# Mutating a nanobody against archaeal Spt5

The target was Spt5, a transcription elongation factor from Nitrososphaerota, and the sequence used may cover only one domain. The nanobody's site consisted of two largely hydrophobic loops and neighbouring strands bearing several charged residues.

Target sequence: MSEQPIQKPRFFMVKVTAGQERNVARIIEGRITSPREGIYSILVLPGSKGYVFIEAESKERVSLITQGIRHVKARAIMPVKKEELMVHLLEKPAVEMLAVGDFVEIISGPFQGISGKVIRVDKPKNEVTIEPADAAFPLPISVPADQVRVVKQREV

Starting nanobody (VHH): QVQLVESGGGLVQAGDSLTLSCAASGRTSGILVVGWFRQHPGKEREFVASIQSSNGRTYYADSVKGRFTISRDDVKNMVYLQMNSLKPEDTAVYYCAALVLEYIGGRRRHYVYWGQGTQVTVSS

Here is the predicted structure of the unmutated complex.
Amino acid sequence: MSEQPIQKPRFFMVKVTAGQERNVARIIEGRITSPREGIYSILVLPGSKGYVFIEAESKERVSLITQGIRHVKARAIMPVKKEELMVHLLEKPAVEMLAVGDFVEIISGPFQGISGKVIRVDKPKNEVTIEPADAAFPLPISVPADQVRVVKQREV
Amino acid sequence: QVQLVESGGGLVQAGDSLTLSCAASGRTSGILVVGWFRQHPGKEREFVASIQSSNGRTYYADSVKGRFTISRDDVKNMVYLQMNSLKPEDTAVYYCAALVLEYIGGRRRHYVYWGQGTQVTVSS
């Protein structure tokens, strides 16, 4: 019985033509026949245009699996530090950062300056519906989720 | 300033239909949302339905979903509430309300305007 060092998978970002991320990911996925090839996951992150992220054993494995793909840029493969990957992973559509019951302020558009509680979240349309906090404004308001910010209340 | 005048209220029997109208006049270009509220005897006003100008989104209270439809005519500055399958519990004074964006002295402000109300009575 032999002990071998535990090898932790590394992450790599692969620069691709913007708009081609899913196509490149699909081609790479089609080339993987076994996890033993040292490619463990492929990530296309919504907030990271022009990149595909690959979890792999080594840079050499990423180079082999991406070889010959039209939309992969020259010198495309860079190791990704955990901190940098977390930034890309935390980039979510604005609507996914919102929940019913959140207190928000509208920061752009014709409703700018109105605050209230989120009463509906429409993820497919990236919209939220807000019940204004001012009792004089009892009308629900629907806005794009990127027009609001969450306003956390502090205990007083 | 915006003025709102409701019309179309009256006495009907349960199961009947009725259309309420809300006519907006004055500086109507700043209207962002128009809605209907109702007030039962001895109770506070409650939300019924609304329509948002920018995206056409409509909202309904649960008690009226499937029976009431809000719509608007931007050319005439009219908002309508079609009320079908009316029930005695729909008896109330119905108010039109509008959320309006106005610029006063170069500063933006939001105002809510209310109509005077129209009575709807549904007898069994």
């Amino acid at each position: 019985m032999s002990e071998q060092p535990i090898q932790k998978p590394r992450f790599f970002m692969v620069k691709v033509t913007a708009g081609q991320e899913r196509n490149v990911a699909r081609i790479i996925e089609g080339r993987i026949t076994s996890p033993r090839e040292g490619i463990y996951s492929i990530l296309v992150l919504p907030g990271s245009k022009g990149y595909v992220f690959i979890e792999a054993e080594s840079k050499e494995r990423v180079s082999l699996i991406t070889q010959g793909i039209r939309h992969v840029k020259a010198r495309a493969i860079m190791p990704v530090k955990k901190e940098e990957l977390m930034v890309h992973l935390l980039e979510k559509p604005a609507v996914e950062m919102l929940a019913v019951g959140d207190f928000v302020e509208i920061i752009s558009g014709p409703f700018q300056g109105i605050s209230g509680k989120v009463i509906r979240v429409d993820k497919p349309k990236n919209e939220v519906t807000i019940e204004p906090a001012d009792a004089a404004f009892p009308l629900p308001i629907s806005v794009p989720a990127d027009q609001v910010r969450v306003v956390k209340q502090r205990e007083v | 300033q915006v003025q709102l005048v409701e019309s179309g209220g009256g006495l009907v029997q349960a199961g009947d239909s009725l259309t309420l109208s809300c006519a907006a006049s004055g500086r109507t270009s700043g209207i962002l949302v128009v809605g209907w509220f109702r007030q039962h005897p001895g109770k506070e006003r409650e939300f019924v339905a609304s329509i948002q100008s920018s995206n056409g989104r409509t909202y309904y209270a649960d008690s009226v979903k499937g029976r009431f439809t809000i719509s608007r005519d931007d050319v005439k500055n009219m908002v309508y509430l079609q009320m079908n399958s009316l029930k005695p519990e729909d008896t109330a004074v119905y108010y039109c309300a509008a959320l309006v964006l106005e610029y006063i002295g170069g500063r933006r402000r939001h105002y809510v305007y209310w109509g005077q109300g129209t009575q709807v009575t549904v007898s069994s």

All structures and outcomes here were predicted rather than measured, so real binding may differ. Numbering is sequential along each chain and follows no antibody scheme.

At the start, binder Leu32, Leu101 and His110 gathered around target Pro110 and Phe111, while binder framework residues Phe37 and Phe47 covered target Pro138 to Pro140. Binder Val33 and Leu99 bridged these two loops. In CDR2, Gln52, Asn55 and Tyr59 hydrogen bonded to target Ser142, and binder Arg57 formed salt bridges with target Asp122 and Glu127.

Every mutation below was on the binder. Each variant was compared with the parent sequence, meaning the best design up to that point.

## Ser50Gly + Asn55Gly + His110Arg

What Ser50Gly + Asn55Gly + His110Arg did to predicted binding was weaken it greatly. Binder Arg110 kept the histidine's hydrogen bond to the target Pro110 backbone and added one to the Gln112 backbone, but no longer lay against target Phe111. The glycines gave up a light touch on target Leu139 and Pro140 and a hydrogen bond to Ser142. Poorer coverage of target Phe111 or a floppier CDR2 could have been responsible.

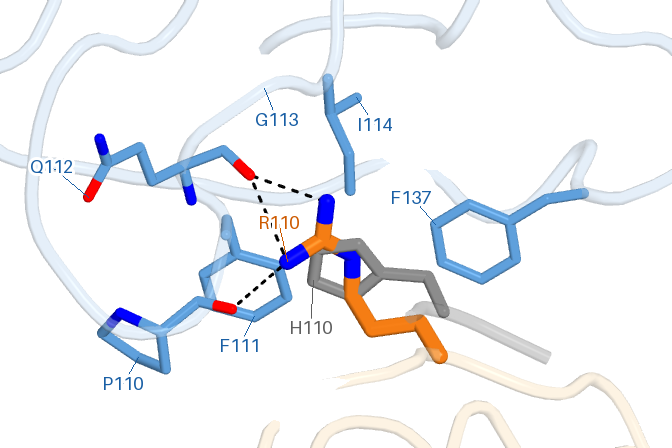
His110Arg is shown near target Pro110, Phe111, Gln112 and Ile114, with the old side chain gray, the new one orange and target residues blue. Each close-up shows one of several predicted models, with close polar atoms joined by dashes; some don't hold up in repeat predictions, and the text doesn't count them.

## Gln52Met + Leu99Lys

The verdict on Gln52Met + Leu99Lys was sharply reduced binding in the prediction. Binder Gln52 had touched target Phe111 and hydrogen bonded to the Ser142 backbone, while binder Leu99 had rested against target Phe111 and Phe137. The variant could not be placed reliably, so there were no new contacts to explain the loss.

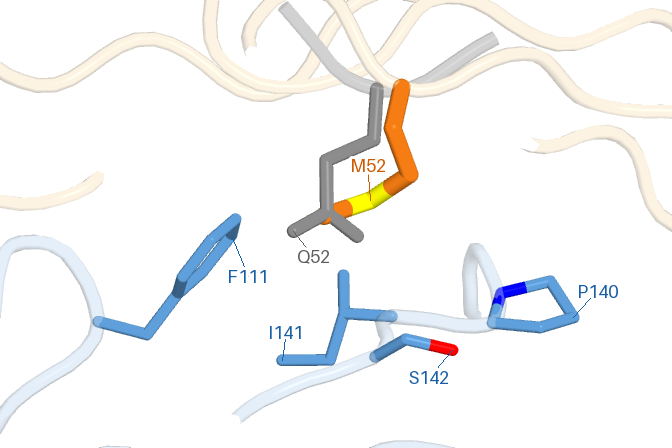
Gln52Met is shown with target Phe111, Pro140, Ile141 and Ser142.

## Ser53Gly + Val112Asn

For the Ser53Gly + Val112Asn variant, predicted affinity relative to the parent sequence rose. Binder Asn112 retained the valine's contact with target Phe137, and its amide added a hydrogen bond to target Asp134, which valine cannot make. Binder Ala97 and Trp114 also settled against that phenylalanine. Position 53 had no lasting target contact before or after, though glycine may have helped through loop shape. Both mutations were carried forward.

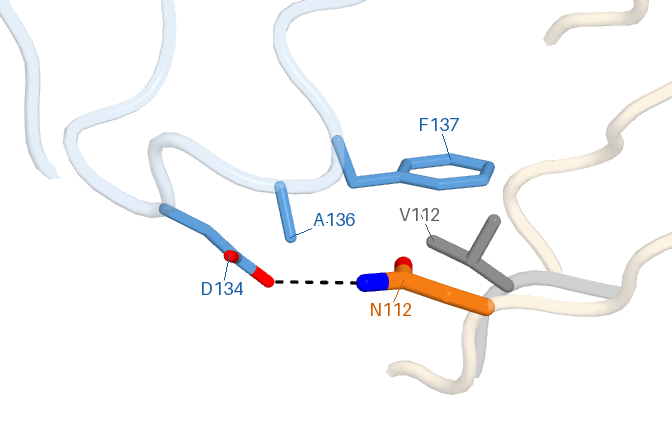
Val112Asn is shown beside target Asp134, Ala136 and Phe137.

## Ala98His + Asn112Phe

The modelled affinity of Ala98His + Asn112Phe, set against the new parent sequence, came out far behind. Binder Phe112 spread across target Phe137, Pro138 and Leu139 but gave up the bond to Asp134. Binder His98 lost the alanine's faint contact with target Phe137, and binder Ala97 came off that ring too. The extra bulk may have disturbed how the base of CDR3 sat.

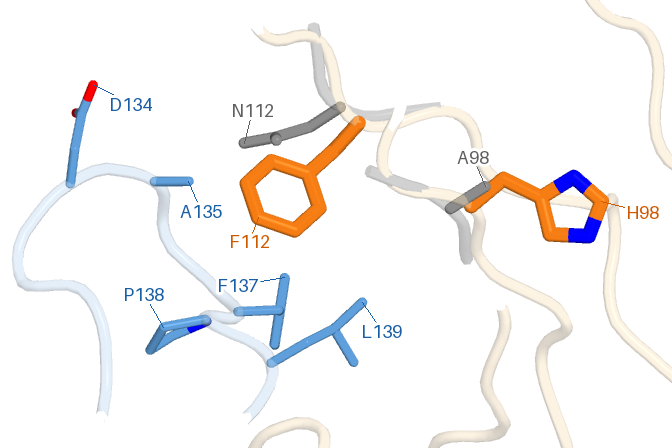
Asn112Phe + Ala98His is shown with target Asp134, Phe137, Pro138 and Leu139.

## Val33Trp + Arg108Phe + Tyr113Val

What Val33Trp + Arg108Phe + Tyr113Val did to computed binding was weaken it severely, and no dependable pose emerged. In the parent sequence, binder Val33 sat against target Phe111 and Leu139, binder Arg108 bonded to the backbone of target Gly109 and Pro110, and binder Tyr113 grazed target Phe137. Tryptophan was plausibly too large for the valine's space, although its effect could not be separated from the others.

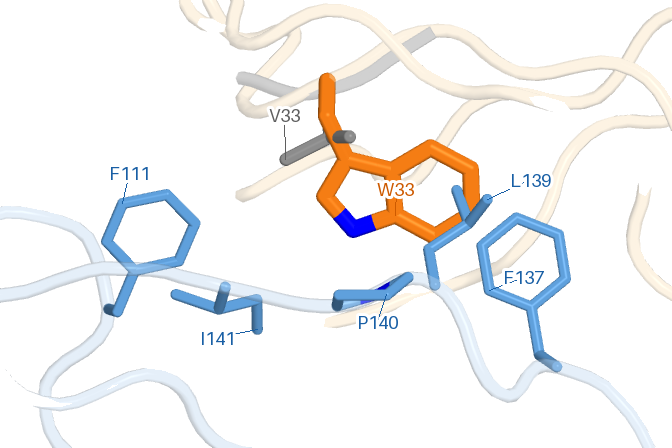
Val33Trp is overlaid on the parent's pose, among target Phe111, Phe137, Leu139 and Ile141.

## Leu32Phe + Leu101Ile

The predicted verdict on Leu32Phe + Leu101Ile was much reduced binding. Binder Phe32 touched target Pro110 and Phe111 as leucine had, while the contact at binder position 101 switched from the proline to the phenylalanine. Elsewhere, binder Arg108 lost its bond to target Gly109, binder His110 left target Phe111, and binder Ala97 left target Phe137. Both mutations preserved hydrophobicity, which suggests that shape also mattered around this loop.

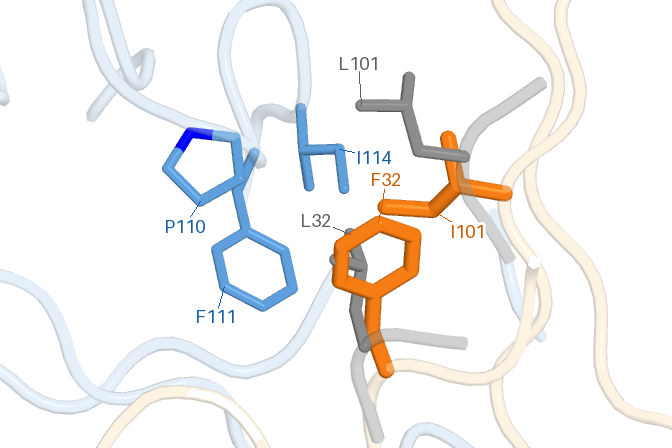
Leu32Phe + Leu101Ile is shown against target Pro110, Phe111 and Ile114.

## Leu32Gln + Arg108Ala

For Leu32Gln + Arg108Ala, expected affinity fell far below that of the parent sequence. Binder Gln32 still reached target Phe111 but no longer covered Pro110. Binder Ala108 made no stable contact, so the hydrogen bonds to the target Gly109 and Pro110 backbone disappeared. Both changes removed contacts from the same turn, which probably explains the drop.

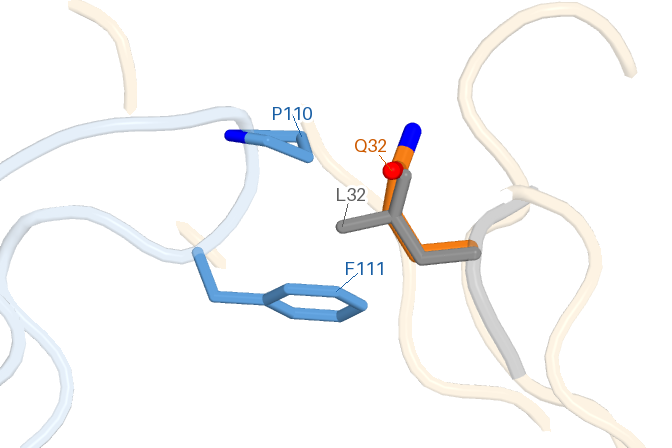
Leu32Gln is shown next to target Pro110 and Phe111.

## Ser54Lys + Tyr59Arg

Set against the parent sequence, the predicted affinity of Ser54Lys + Tyr59Arg came out a long way behind. Binder Arg59 hydrogen bonded to target Thr129 and Ser142, but it lost the tyrosine's packing against target Pro140 and brought positive charge near target Arg120. Binder Lys54 lost the serine's glancing contact with target Phe111, and the bond from binder Asn112 to target Asp134 also went. Repulsion and lost ring packing may have outweighed the added hydrogen bonding.

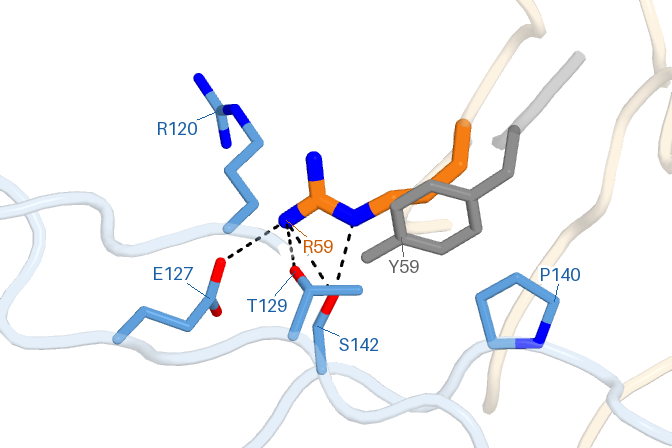
Tyr59Arg is shown with target Arg120, Thr129, Pro140 and Ser142.

## Gln52Met + Asn55Asp

What Gln52Met + Asn55Asp did to modelled binding was weaken it substantially. Binder Met52 lay against target Phe111, Ile141 and Ser142, without the glutamine's backbone hydrogen bond. Binder Asn55 had only brushed target Glu127 and Ser142 in this parent, and aspartate put a negative charge beside that glutamate. Repulsion was a plausible cause, though the lost bond could also have contributed.

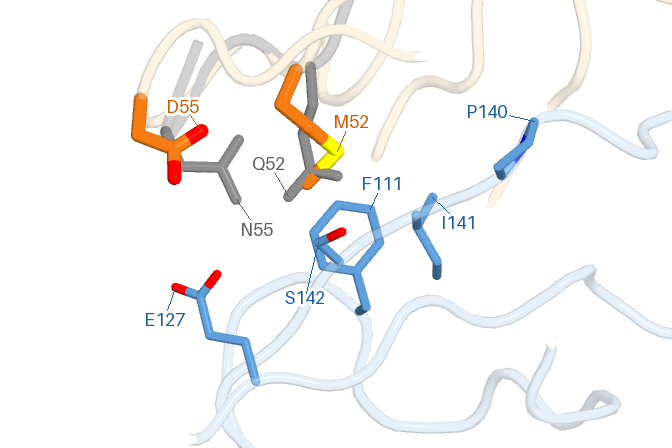
Gln52Met + Asn55Asp is shown with target Phe111, Glu127, Ile141 and Ser142.

## Gln52Ser + Ser54Asp + Leu99Lys

The verdict on Gln52Ser + Ser54Asp + Leu99Lys was improved predicted binding. Binder Ser52 let go of target Phe111 but kept the bond to the Ser142 backbone. Binder Lys99 touched target Phe137 and Ile141 as leucine had, and exchanged target Phe111 for Ile114. Lysine can pack this way because a long hydrocarbon stem precedes its charge.

Binder Asp54 had no persistent contact. Nearby, binder Ser50 gained a bond to the target Pro140 backbone, and binder Arg57 settled against target Glu127 and Pro144, away from Lys125. A better seated CDR2 may therefore have contributed. All three mutations joined the parent sequence.

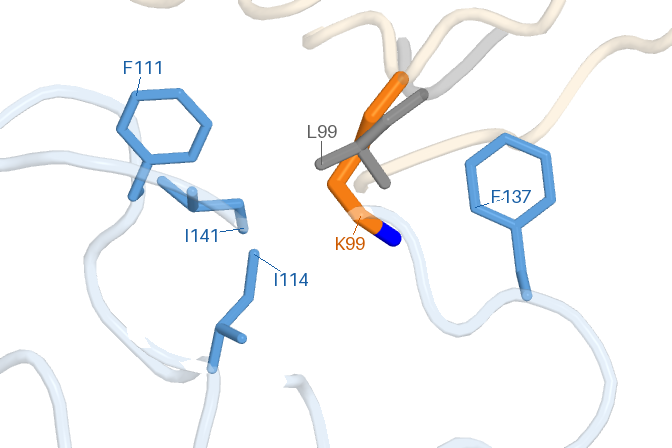
Leu99Lys is shown among target Phe111, Ile114, Phe137 and Ile141.

## Arg57Gly + Tyr113Asp

For Arg57Gly + Tyr113Asp, computed affinity relative to the updated parent sequence fell steeply, and the binding pose was uncertain. Binder Arg57 had formed a salt bridge with target Glu127 and run along target Ser142 to Pro144, a role glycine has no side chain to fill. Binder Tyr113 had only skimmed target Phe137, so the arginine looked like the greater loss, though it was not tested alone.

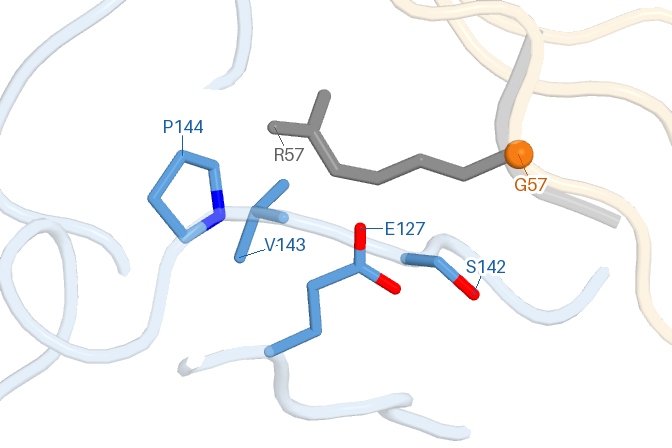
Arg57Gly is overlaid on the parent's pose, beside target Glu127, Ser142, Val143 and Pro144.

## Gly35Trp + Thr58Leu + Leu101Gly

The expected affinity of Gly35Trp + Thr58Leu + Leu101Gly came out far behind that of the parent sequence, with no trustworthy complex to inspect. Binder Gly35 had been just within reach of target Leu139, where tryptophan may not have fitted. Glycine at 101 removed a side chain that had covered target Pro110. Binder Thr58 had bonded to target Arg120 through its own backbone, which leucine could in principle still do.

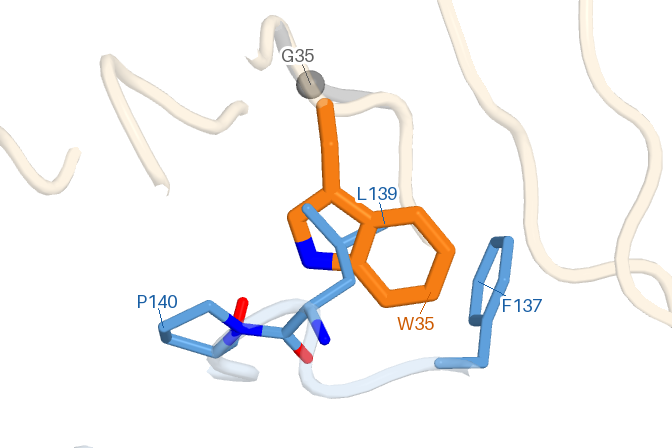
Gly35Trp is overlaid on the parent's pose, near target Phe137, Leu139 and Pro140.

## Ser52Lys + Asn112Arg

What Ser52Lys + Asn112Arg did to predicted binding was weaken it drastically. The replaced residues had hydrogen bonded to the target Ser142 backbone and to target Asp134, respectively. Long, positively charged side chains may have been hard to accommodate there, but without a reliable pose that remained a guess.

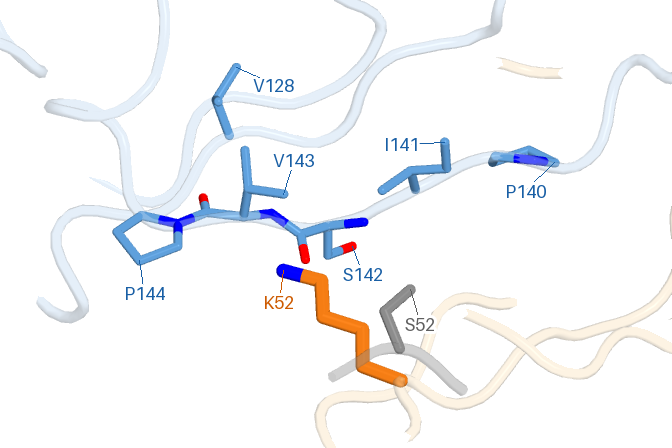
Ser52Lys is overlaid on the parent's pose, with target Val128 and Pro140 through Pro144.

## Ser52Met + Tyr111Val

The computed verdict on Ser52Met + Tyr111Val was improved binding, and both mutations were kept. Binder Met52 traded the serine's hydrogen bond for hydrophobic contact with target Phe111 and Ile141, while still touching Ser142. Binder Val33 gained contact with target Ile141 as binder Lys99 lost it. Binder Arg57 left target Pro144 and added a salt bridge to Asp122, despite nearing Arg120. Binder position 111 had no regular target contact with either side chain.

Methionine's packing was the more visible explanation, though an indirect effect of Val111 was possible. Met52 had appeared in two much poorer variants, once alongside Lys99, so its value seemed to depend on the surrounding sequence.

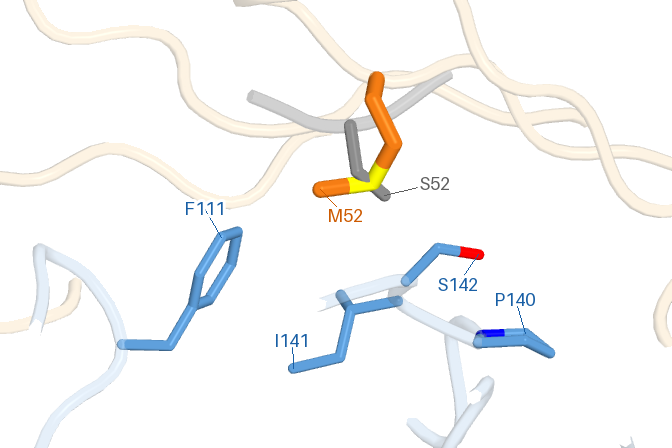
Ser52Met is shown with target Phe111, Pro140, Ile141 and Ser142.

## Arg57Ile + Lys99Leu

For Arg57Ile + Lys99Leu, predicted affinity relative to the parent sequence fell heavily. Binder Ile57 still touched target Glu127 and Ser142 but could not form the salt bridges to Asp122 and Glu127. Binder Leu99 kept target Phe111 and Phe137 while losing Ile114, and binder Phe47 and Ser50 slipped off target Leu139. Since leucine had served at 99 in earlier parents, the missing salt bridges were the likelier cause.

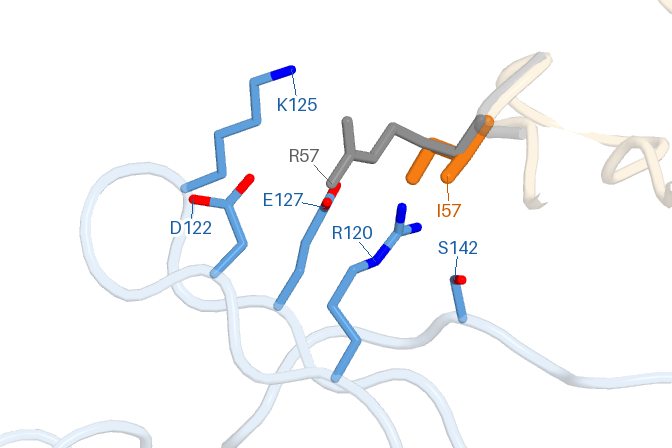
Arg57Ile is shown among target Arg120, Asp122, Lys125, Glu127 and Ser142.

## The final design and what Spt5 wanted

The best design was the Ser52Met + Tyr111Val variant, predicted to bind far better than the starting nanobody and modelled with a confident interface. Relative to the start, it carried Gln52Met + Ser53Gly + Ser54Asp + Leu99Lys + Tyr111Val + Val112Asn.

Final sequence: QVQLVESGGGLVQAGDSLTLSCAASGRTSGILVVGWFRQHPGKEREFVASIMGDNGRTYYADSVKGRFTISRDDVKNMVYLQMNSLKPEDTAVYYCAAKVLEYIGGRRRHVNYWGQGTQVTVSS

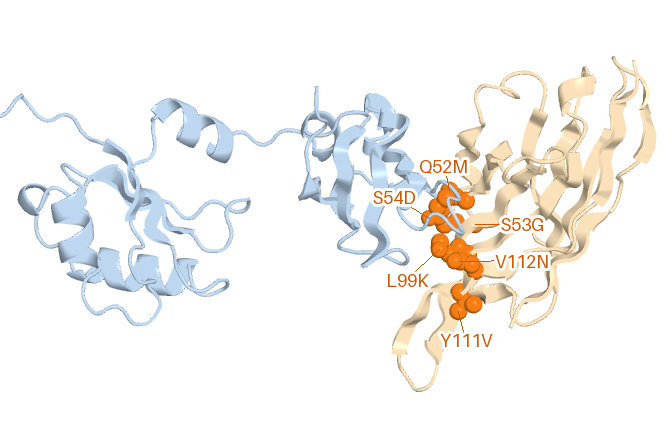
The whole final complex is shown with the target pale blue, the binder pale orange and side chains that differ from the start as orange spheres.

Because mutations always came in groups, preferences at single positions are inferences. The predictions favored closely fitted hydrophobic cover over the two target loops. That meant modest aliphatic side chains at binder positions 32, 33 and 101, and rings at 37, 47, 59, 110 and 114. Flexible binder Met52 and Lys99 completed the packing around target Phe111, but were favored only in some sequence backgrounds.

Around that core, the predictions favored arginine at binder position 57 for target Asp122 and Glu127, and another at 108 for the target Gly109 and Pro110 backbone. They also favored small polar residues at binder positions 50 and 112, beside target Pro140 and Phe137.

The changes to avoid were bulky rings at binder positions 32, 33, 35, 98 and 112, removal of either arginine, and new like-charge pairings, such as binder Asp55 near target Glu127 or binder Arg59 near target Arg120.